# Shaping a nanobody against a Bacteroidales polyketide cyclase family protein

A methionine on a target helix stood at the centre of this site, surrounded by nanobody side chains. The target was a Bacteroidales protein annotated as "polyketide cyclase / dehydrase and lipid transport", possibly a single domain of it. All structures and binding effects described here were computed, and none was measured.

Target sequence: MSTFKSDERSISASLATVYGRLSDTEGLQRLADGIPAELKEKADIRIDGDNFTLSTPQVGDISFKVSKRVPNERIRLETTSSPLPFSIDIALSAENESETKIRVETKIELNPIIKPMISKPIQNMTDKFAEFLATIQY

Starting nanobody: QVQLQESGGGLVEAGGSLRLSCLGSGLTSRLFVMGWFRQAPGKEREFVASILLGSTYINYADSVKGRFTISRDNAKNTVYLQMSSLKPEDTAVYYCAGPRFGEPRVWGQGTQVTVSS

Numbering runs sequentially along each chain, without an antibody scheme. The methionine, target Met117, touched binder Val33, Phe37, Phe47, Ser50 and Pro99. Each round mutated the baseline, meaning the best nanobody so far.

## Round 1: Gly54Asn/Ala97Met/Phe101Leu/Val106Ile

Predicted binding was greatly reduced by these four mutations. Binder Phe101 had rested against target Pro83 and Leu84, while the other three positions made little or no contact. The variant could not be placed reliably, and no single mutation could be blamed.

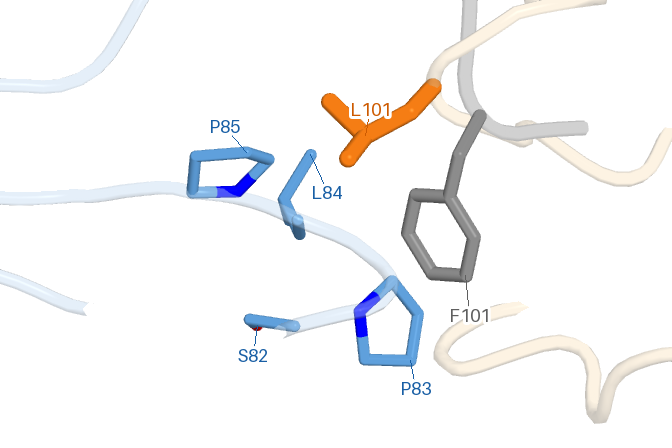
Binder Phe101Leu is shown near target Pro83 and Leu84, with the old side chain gray, the new one orange and target residues blue. The close-ups each come from a single predicted structure, whose polar contacts are dashed; the text counts only contacts that most of the models share.

## Round 2: Phe32Ser/Ser50Glu

This pair scored far below the baseline. Binder Phe32 had covered target Val59, Leu84 and Ile118, and Ser50 had hydrogen-bonded to the backbone of target Met117. No dependable pose emerged, perhaps because an aromatic ring was lost or a charge entered nonpolar surroundings.

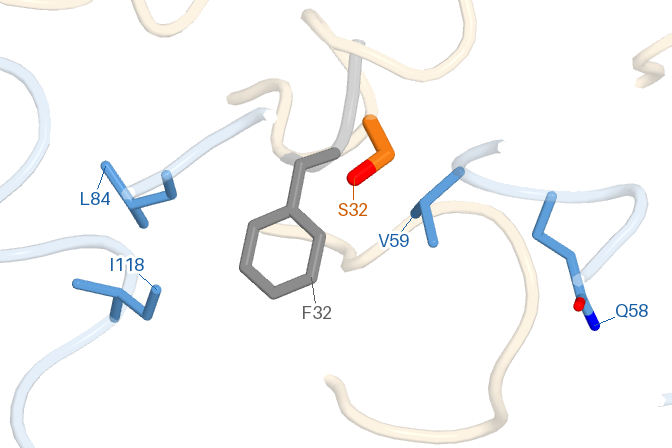
Phe32Ser is overlaid on the earlier pose beside target Val59, Leu84 and Ile118.

## Round 3: Tyr57Ile/Phe101Trp

Computed binding went up, and both mutations entered the baseline. Binder Ile57 kept the tyrosine's contacts with target Pro121 and Met125, nonpolar partners suited to an aliphatic side chain. Position 101 traded target Pro83 and Leu84 for Asn111, and binder Arg105 left target Ile113. These contacts did not clearly explain the gain.

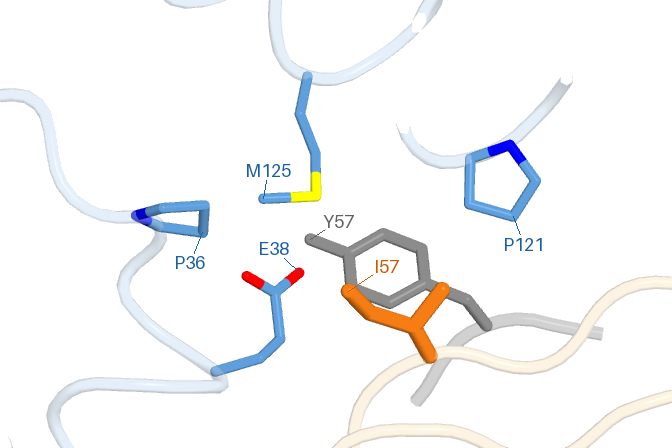
Tyr57Ile is shown with target Pro36, Glu38, Pro121 and Met125.

## Round 4: Ser50Gly

The modelled interaction got weaker with glycine. This CDR2 position lost both its packing and its hydrogen bond to target Met117. New contacts, from binder Leu53 to target Val59 and binder Asn59 to the Met117 backbone, apparently did not compensate.

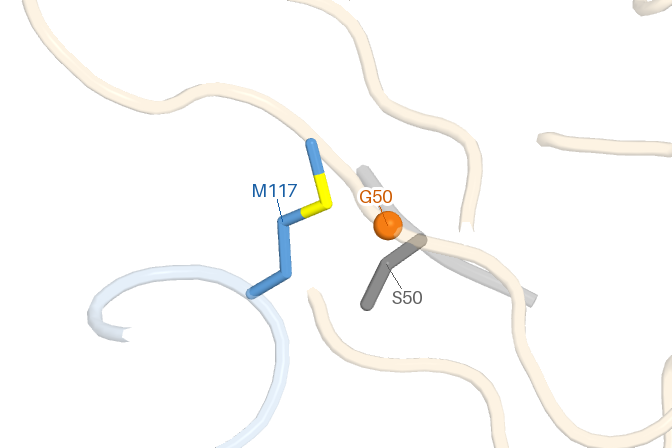
Ser50Gly appears beside target Met117.

## Round 5: Phe32Leu/Val33His

These CDR1 mutations were predicted to be very harmful. In the baseline, Phe32 lay against target Val59, Pro83 and Leu84, and Val33 against target Met117. The variant had no trustworthy pose. A polar histidine may have suited the methionine poorly, or leucine may have covered too little surface.

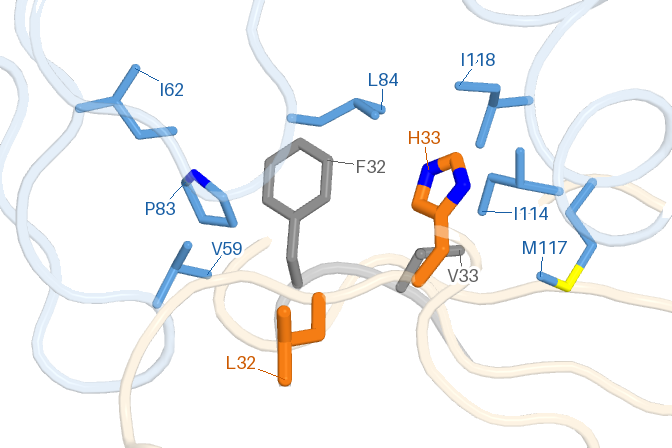
Phe32Leu/Val33His is overlaid on the earlier pose near target Val59, Leu84 and Met117.

## Round 6: Phe32Lys/Ser50Thr

Computed binding fell steeply with this pair, and the binding geometry became uncertain. Lysine put a charge where binder Phe32 had met a hydrophobic patch, while threonine added a methyl group where Ser50 had met target Met117. Either could have been responsible.

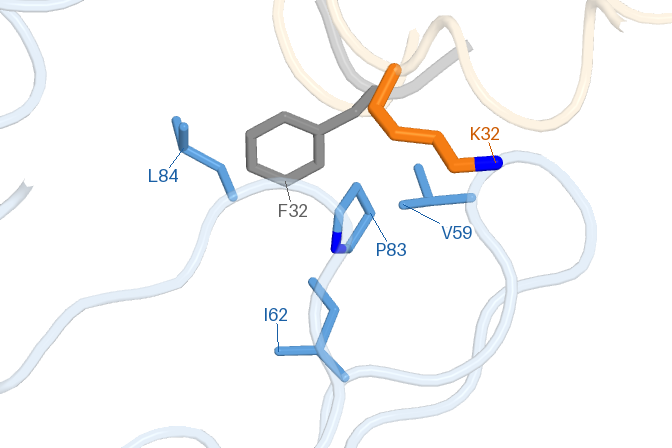
Phe32Lys is overlaid on the earlier pose near target Val59, Pro83 and Leu84.

## Round 7: Ser50Thr

Threonine alone scored far below the baseline, with no reliable pose. It retained a hydroxyl, so the likely problem was its extra methyl crowding target Met117. Because this mutation was enough for a large loss, the previous round revealed little about Phe32Lys.

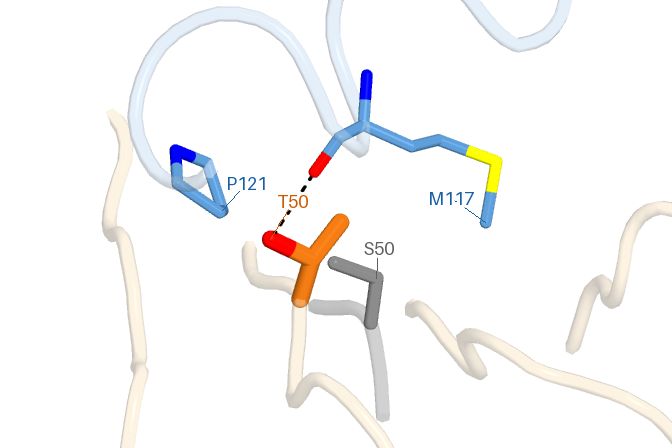
Ser50Thr is shown beside target Met117 and Pro121.

## Round 8: Gly54Trp/Ser55Arg/Thr56Gln/Gly102His

The modelled interaction became much weaker with this set. Binder Thr56 had leaned on target Glu38 and Leu39, while the other three residues only grazed the target. Four larger side chains may have crowded the loops, but there was no credible pose to check.

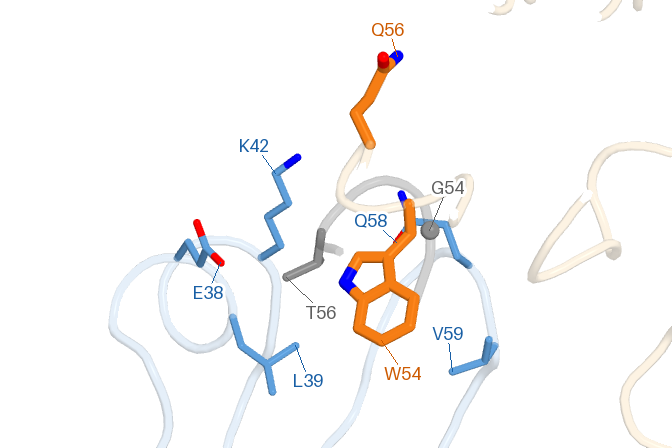
Gly54Trp and Thr56Gln appear with target Glu38, Leu39, Lys42 and Gln58.

## Round 9: Gly54Arg/Gly102Gln

Replacing these glycines reduced predicted binding. Binder Arg54 met target Gln58, which binder Asn74 no longer contacted, and Gln102 lost the glycine's faint touch on target Asn111. Binder Pro99 and Trp101 gained contacts, so the packing did not readily explain the decline.

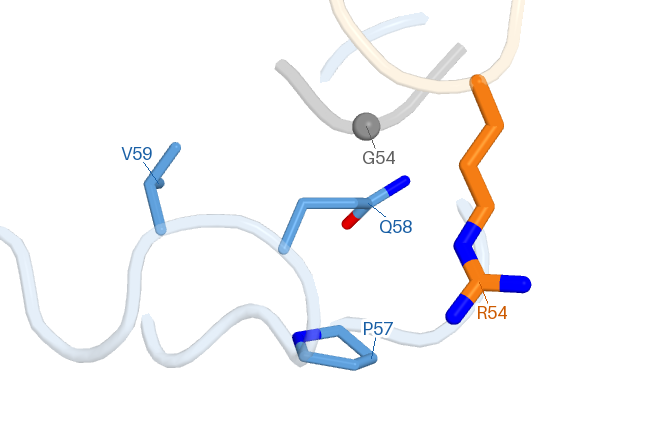
Gly54Arg is shown near target Pro57, Gln58 and Val59.

## Round 10: Leu53Met

This mutation sent computed binding sharply down. Binder Leu53 had contacted target Leu39, and the methionine variant could not be positioned with confidence. Both side chains are hydrophobic, and the contacts left so large a loss unexplained.

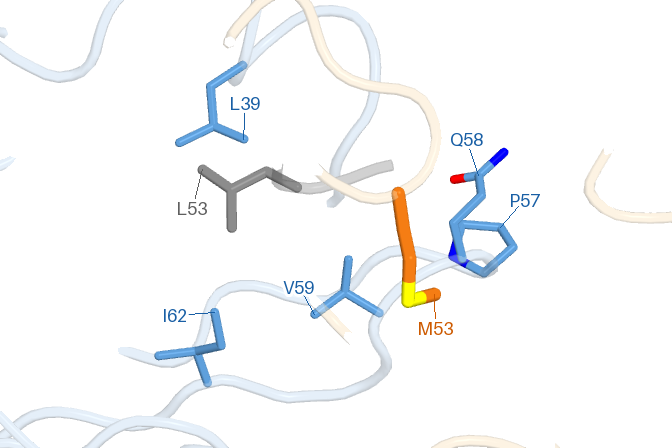
Leu53Met is overlaid on the earlier pose near target Leu39, Val59 and Ile62.

## Round 11: Val33Leu/Thr56Ile/Pro99Leu/Gly102Arg

Predicted binding improved, and all four mutations were carried forward. Binder Leu33 kept target Met117 and also reached Ile114. Binder Ile56 kept target Leu39 and exchanged Glu38 for Lys42. Binder Leu99 met target Leu84 and Ile114, where the baseline's proline had no steady partner. Arg102 made no lasting contact, while binder Trp101 gained target Ser81 and Ser82. Fuller hydrophobic coverage plausibly helped, although no mutation was isolated.

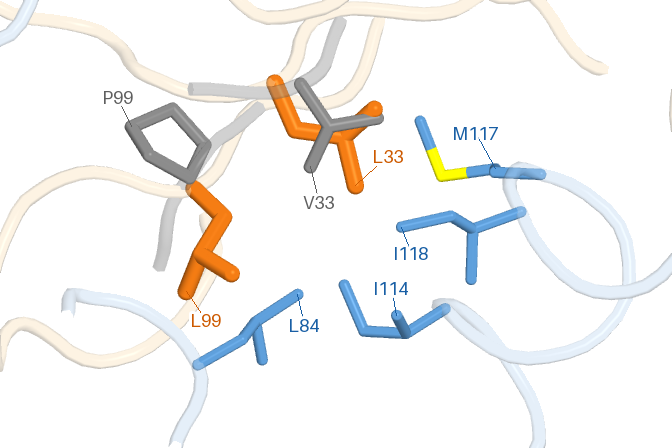
Val33Leu and Pro99Leu appear with target Leu84, Ile114, Met117 and Ile118.

## Round 12: Leu52Asp/Arg105Pro

The pair scored far below the new baseline. Binder Asp52 lost leucine's light touch on target Ile118. Binder Arg105 had returned to target Ile113, but proline only brushed Ile114, and binder Leu33, Phe37 and Ile56 also lost contacts, despite gains elsewhere. A carboxylate near nonpolar surface or a constrained CDR3 backbone could have been the cause.

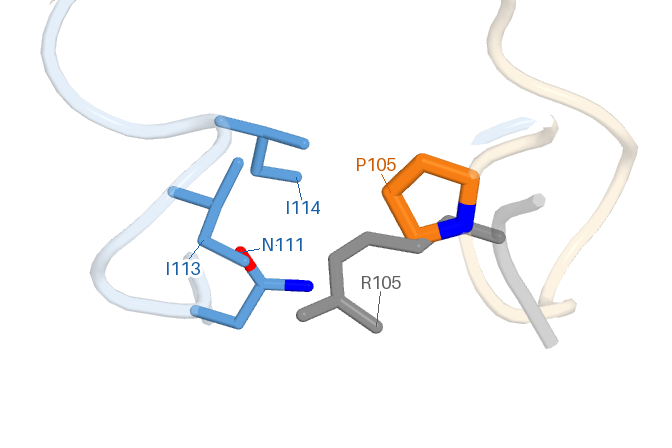
Arg105Pro is shown with target Asn111, Ile113 and Ile114.

## Round 13: Arg105Ile

With isoleucine the modelled interaction got stronger, and this variant became the baseline. Old and new side chains both contacted target Ile113, suggesting that an uncharged, branched partner suited it better. Elsewhere, binder Leu53 gained target Val59, while binder Leu33 and Phe37 lost target Ile114 and Pro116, respectively.

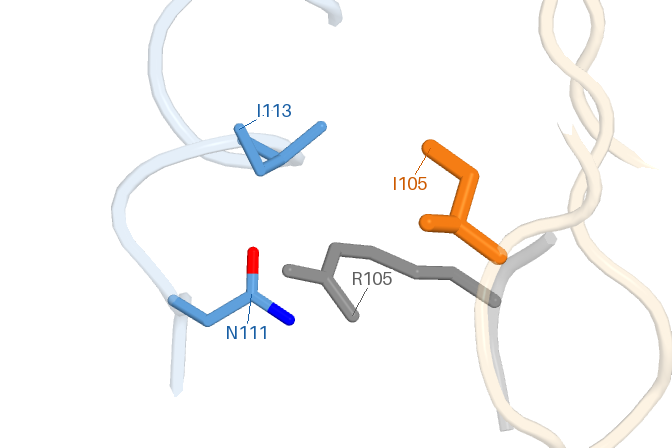
Arg105Ile appears beside target Asn111 and Ile113.

## Round 14: Leu33Met/Ser50Tyr/Ser55Ala/Arg102Tyr

This combination was predicted to be strongly harmful and gave no dependable pose. In the baseline, Leu33 touched target Met117 and Ile118, Ser55 grazed target Lys42, and Arg102 now hydrogen-bonded to the backbone of target Ser82. Bulky Tyr50 was a natural suspect, given the threonine result, but it was not tested alone.

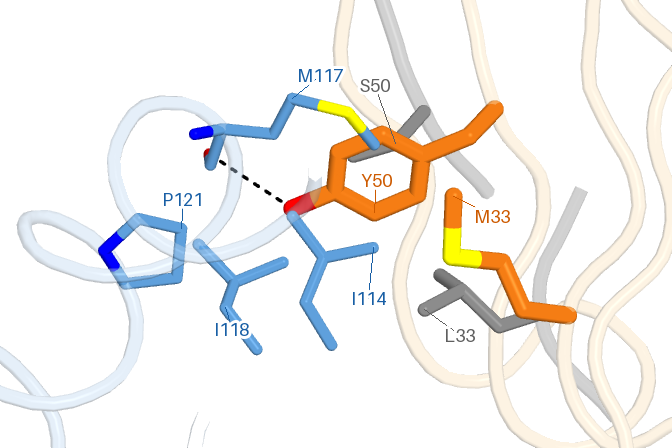
Leu33Met and Ser50Tyr are shown near target Ile114, Met117, Ile118 and Pro121.

## Round 15: Met34Ala/Leu53Arg

Predicted binding was essentially unchanged, so the baseline stayed. Binder position 34 only brushed target Met117 with either side chain. Arg53 skimmed target Pro57 through Gly60 in place of leucine's packing on Val59, which gained binder Leu52 and lost Phe32. Tolerance of arginine here argued against size alone explaining the Leu53Met result, although the backgrounds differed.

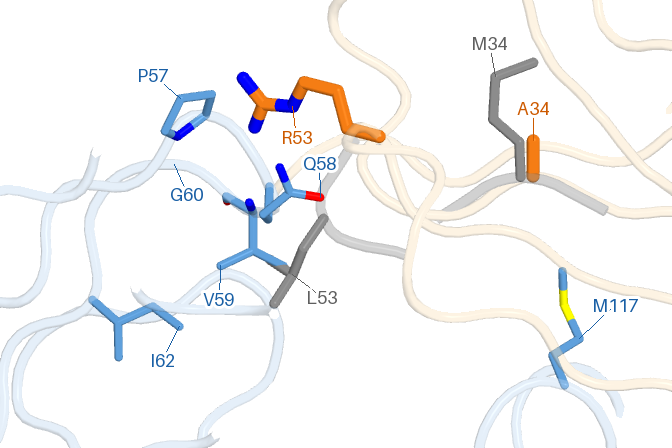
Met34Ala/Leu53Arg appears with target Pro57, Gln58, Val59 and Met117.

## Round 16: Leu33Val/Ile56Thr

Computed binding went down when these starting residues were restored. Binder Val33 kept target Met117 but lost Ile118, and Thr56 contacted target Glu38 and Leu39 instead of Leu39 and Lys42. This suggested that at least one of the larger hydrophobic side chains contributed, without showing which.

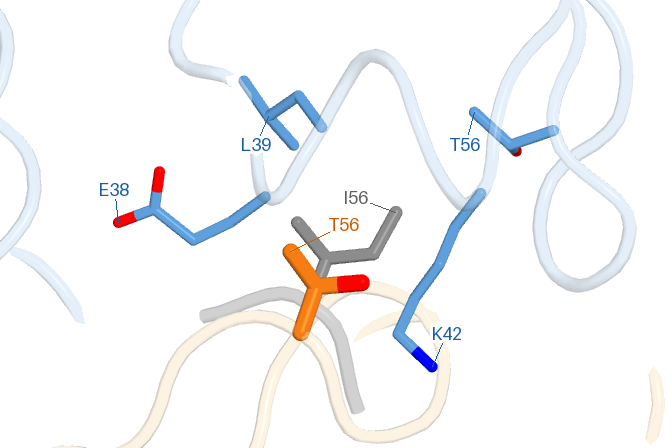
Ile56Thr is shown near target Glu38, Leu39 and Lys42.

## Round 17: Phe32Pro/Ile56Gly/Ile57Tyr/Arg102Gly

These mutations greatly weakened the modelled interaction, and the pose shifted. Binder Pro32 gave up target Val59, Pro83 and Leu84, Gly56 lost target Leu39 and Lys42, and Gly102 lost the hydrogen bond to target Ser82. Binder Tyr57 formed one to the backbone of target Lys120, which probably could not offset so much lost packing.

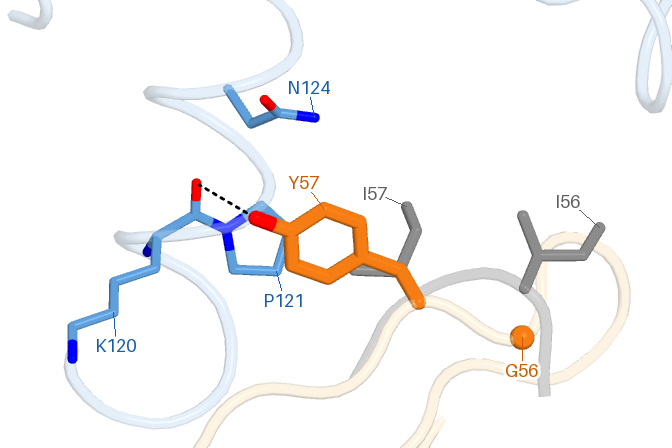
Ile57Tyr and Ile56Gly appear near target Lys120, Pro121 and Asn124, with the old binder overlaid on the new pose.

## The final design

The best design came from round 13. It carried Val33Leu/Thr56Ile/Tyr57Ile/Pro99Leu/Phe101Trp/Gly102Arg/Arg105Ile, scored far above the start and had a confidently predicted interface.

Final nanobody: QVQLQESGGGLVEAGGSLRLSCLGSGLTSRLFLMGWFRQAPGKEREFVASILLGSIIINYADSVKGRFTISRDNAKNTVYLQMSSLKPEDTAVYYCAGLRWREPIVWGQGTQVTVSS

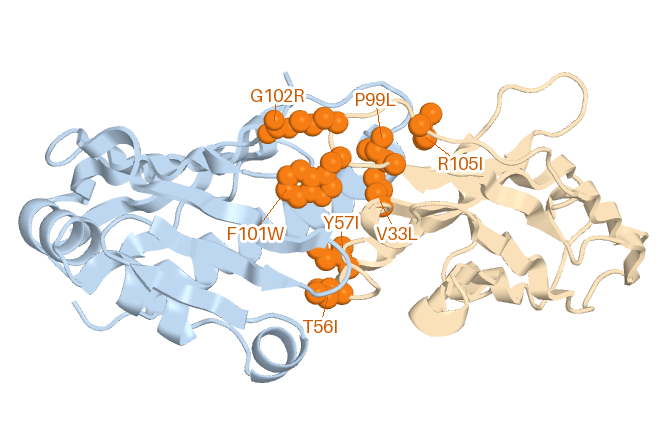
The final complex is shown with the target pale blue, the binder pale orange and side chains that differ from the start as orange spheres.

## What this target wanted from a binder

The predictions favored a hydrophobic enclosure for target Met117, built from binder Leu33, Phe37 and Phe47, with a small hydrogen-bonding serine at position 50. Nearby, binder Asn59 bonded to the target backbone, while Tyr60 made a backbone hydrogen bond and Asp62 a salt bridge with target Lys120. Of these binder positions, only 33 and 50 were varied.

Around that centre, the predictions favored nonpolar side chains. Aromatic binder Phe32 and Trp101 covered target Val59 and Pro83. Aliphatic binder Ile56, Ile57, Leu99 and Ile105 met target Leu39, Met125, Ile114 and Ile113, respectively. Only Ile105 was shown to improve predicted binding on its own.

The clearest changes to avoid were replacing binder Ser50, whether with something smaller or larger, and putting methionine at position 53. The predictions also disfavored every variant that replaced Phe32 or enlarged Gly54, as well as Leu52Asp/Arg105Pro, although those warnings rested on combined mutations.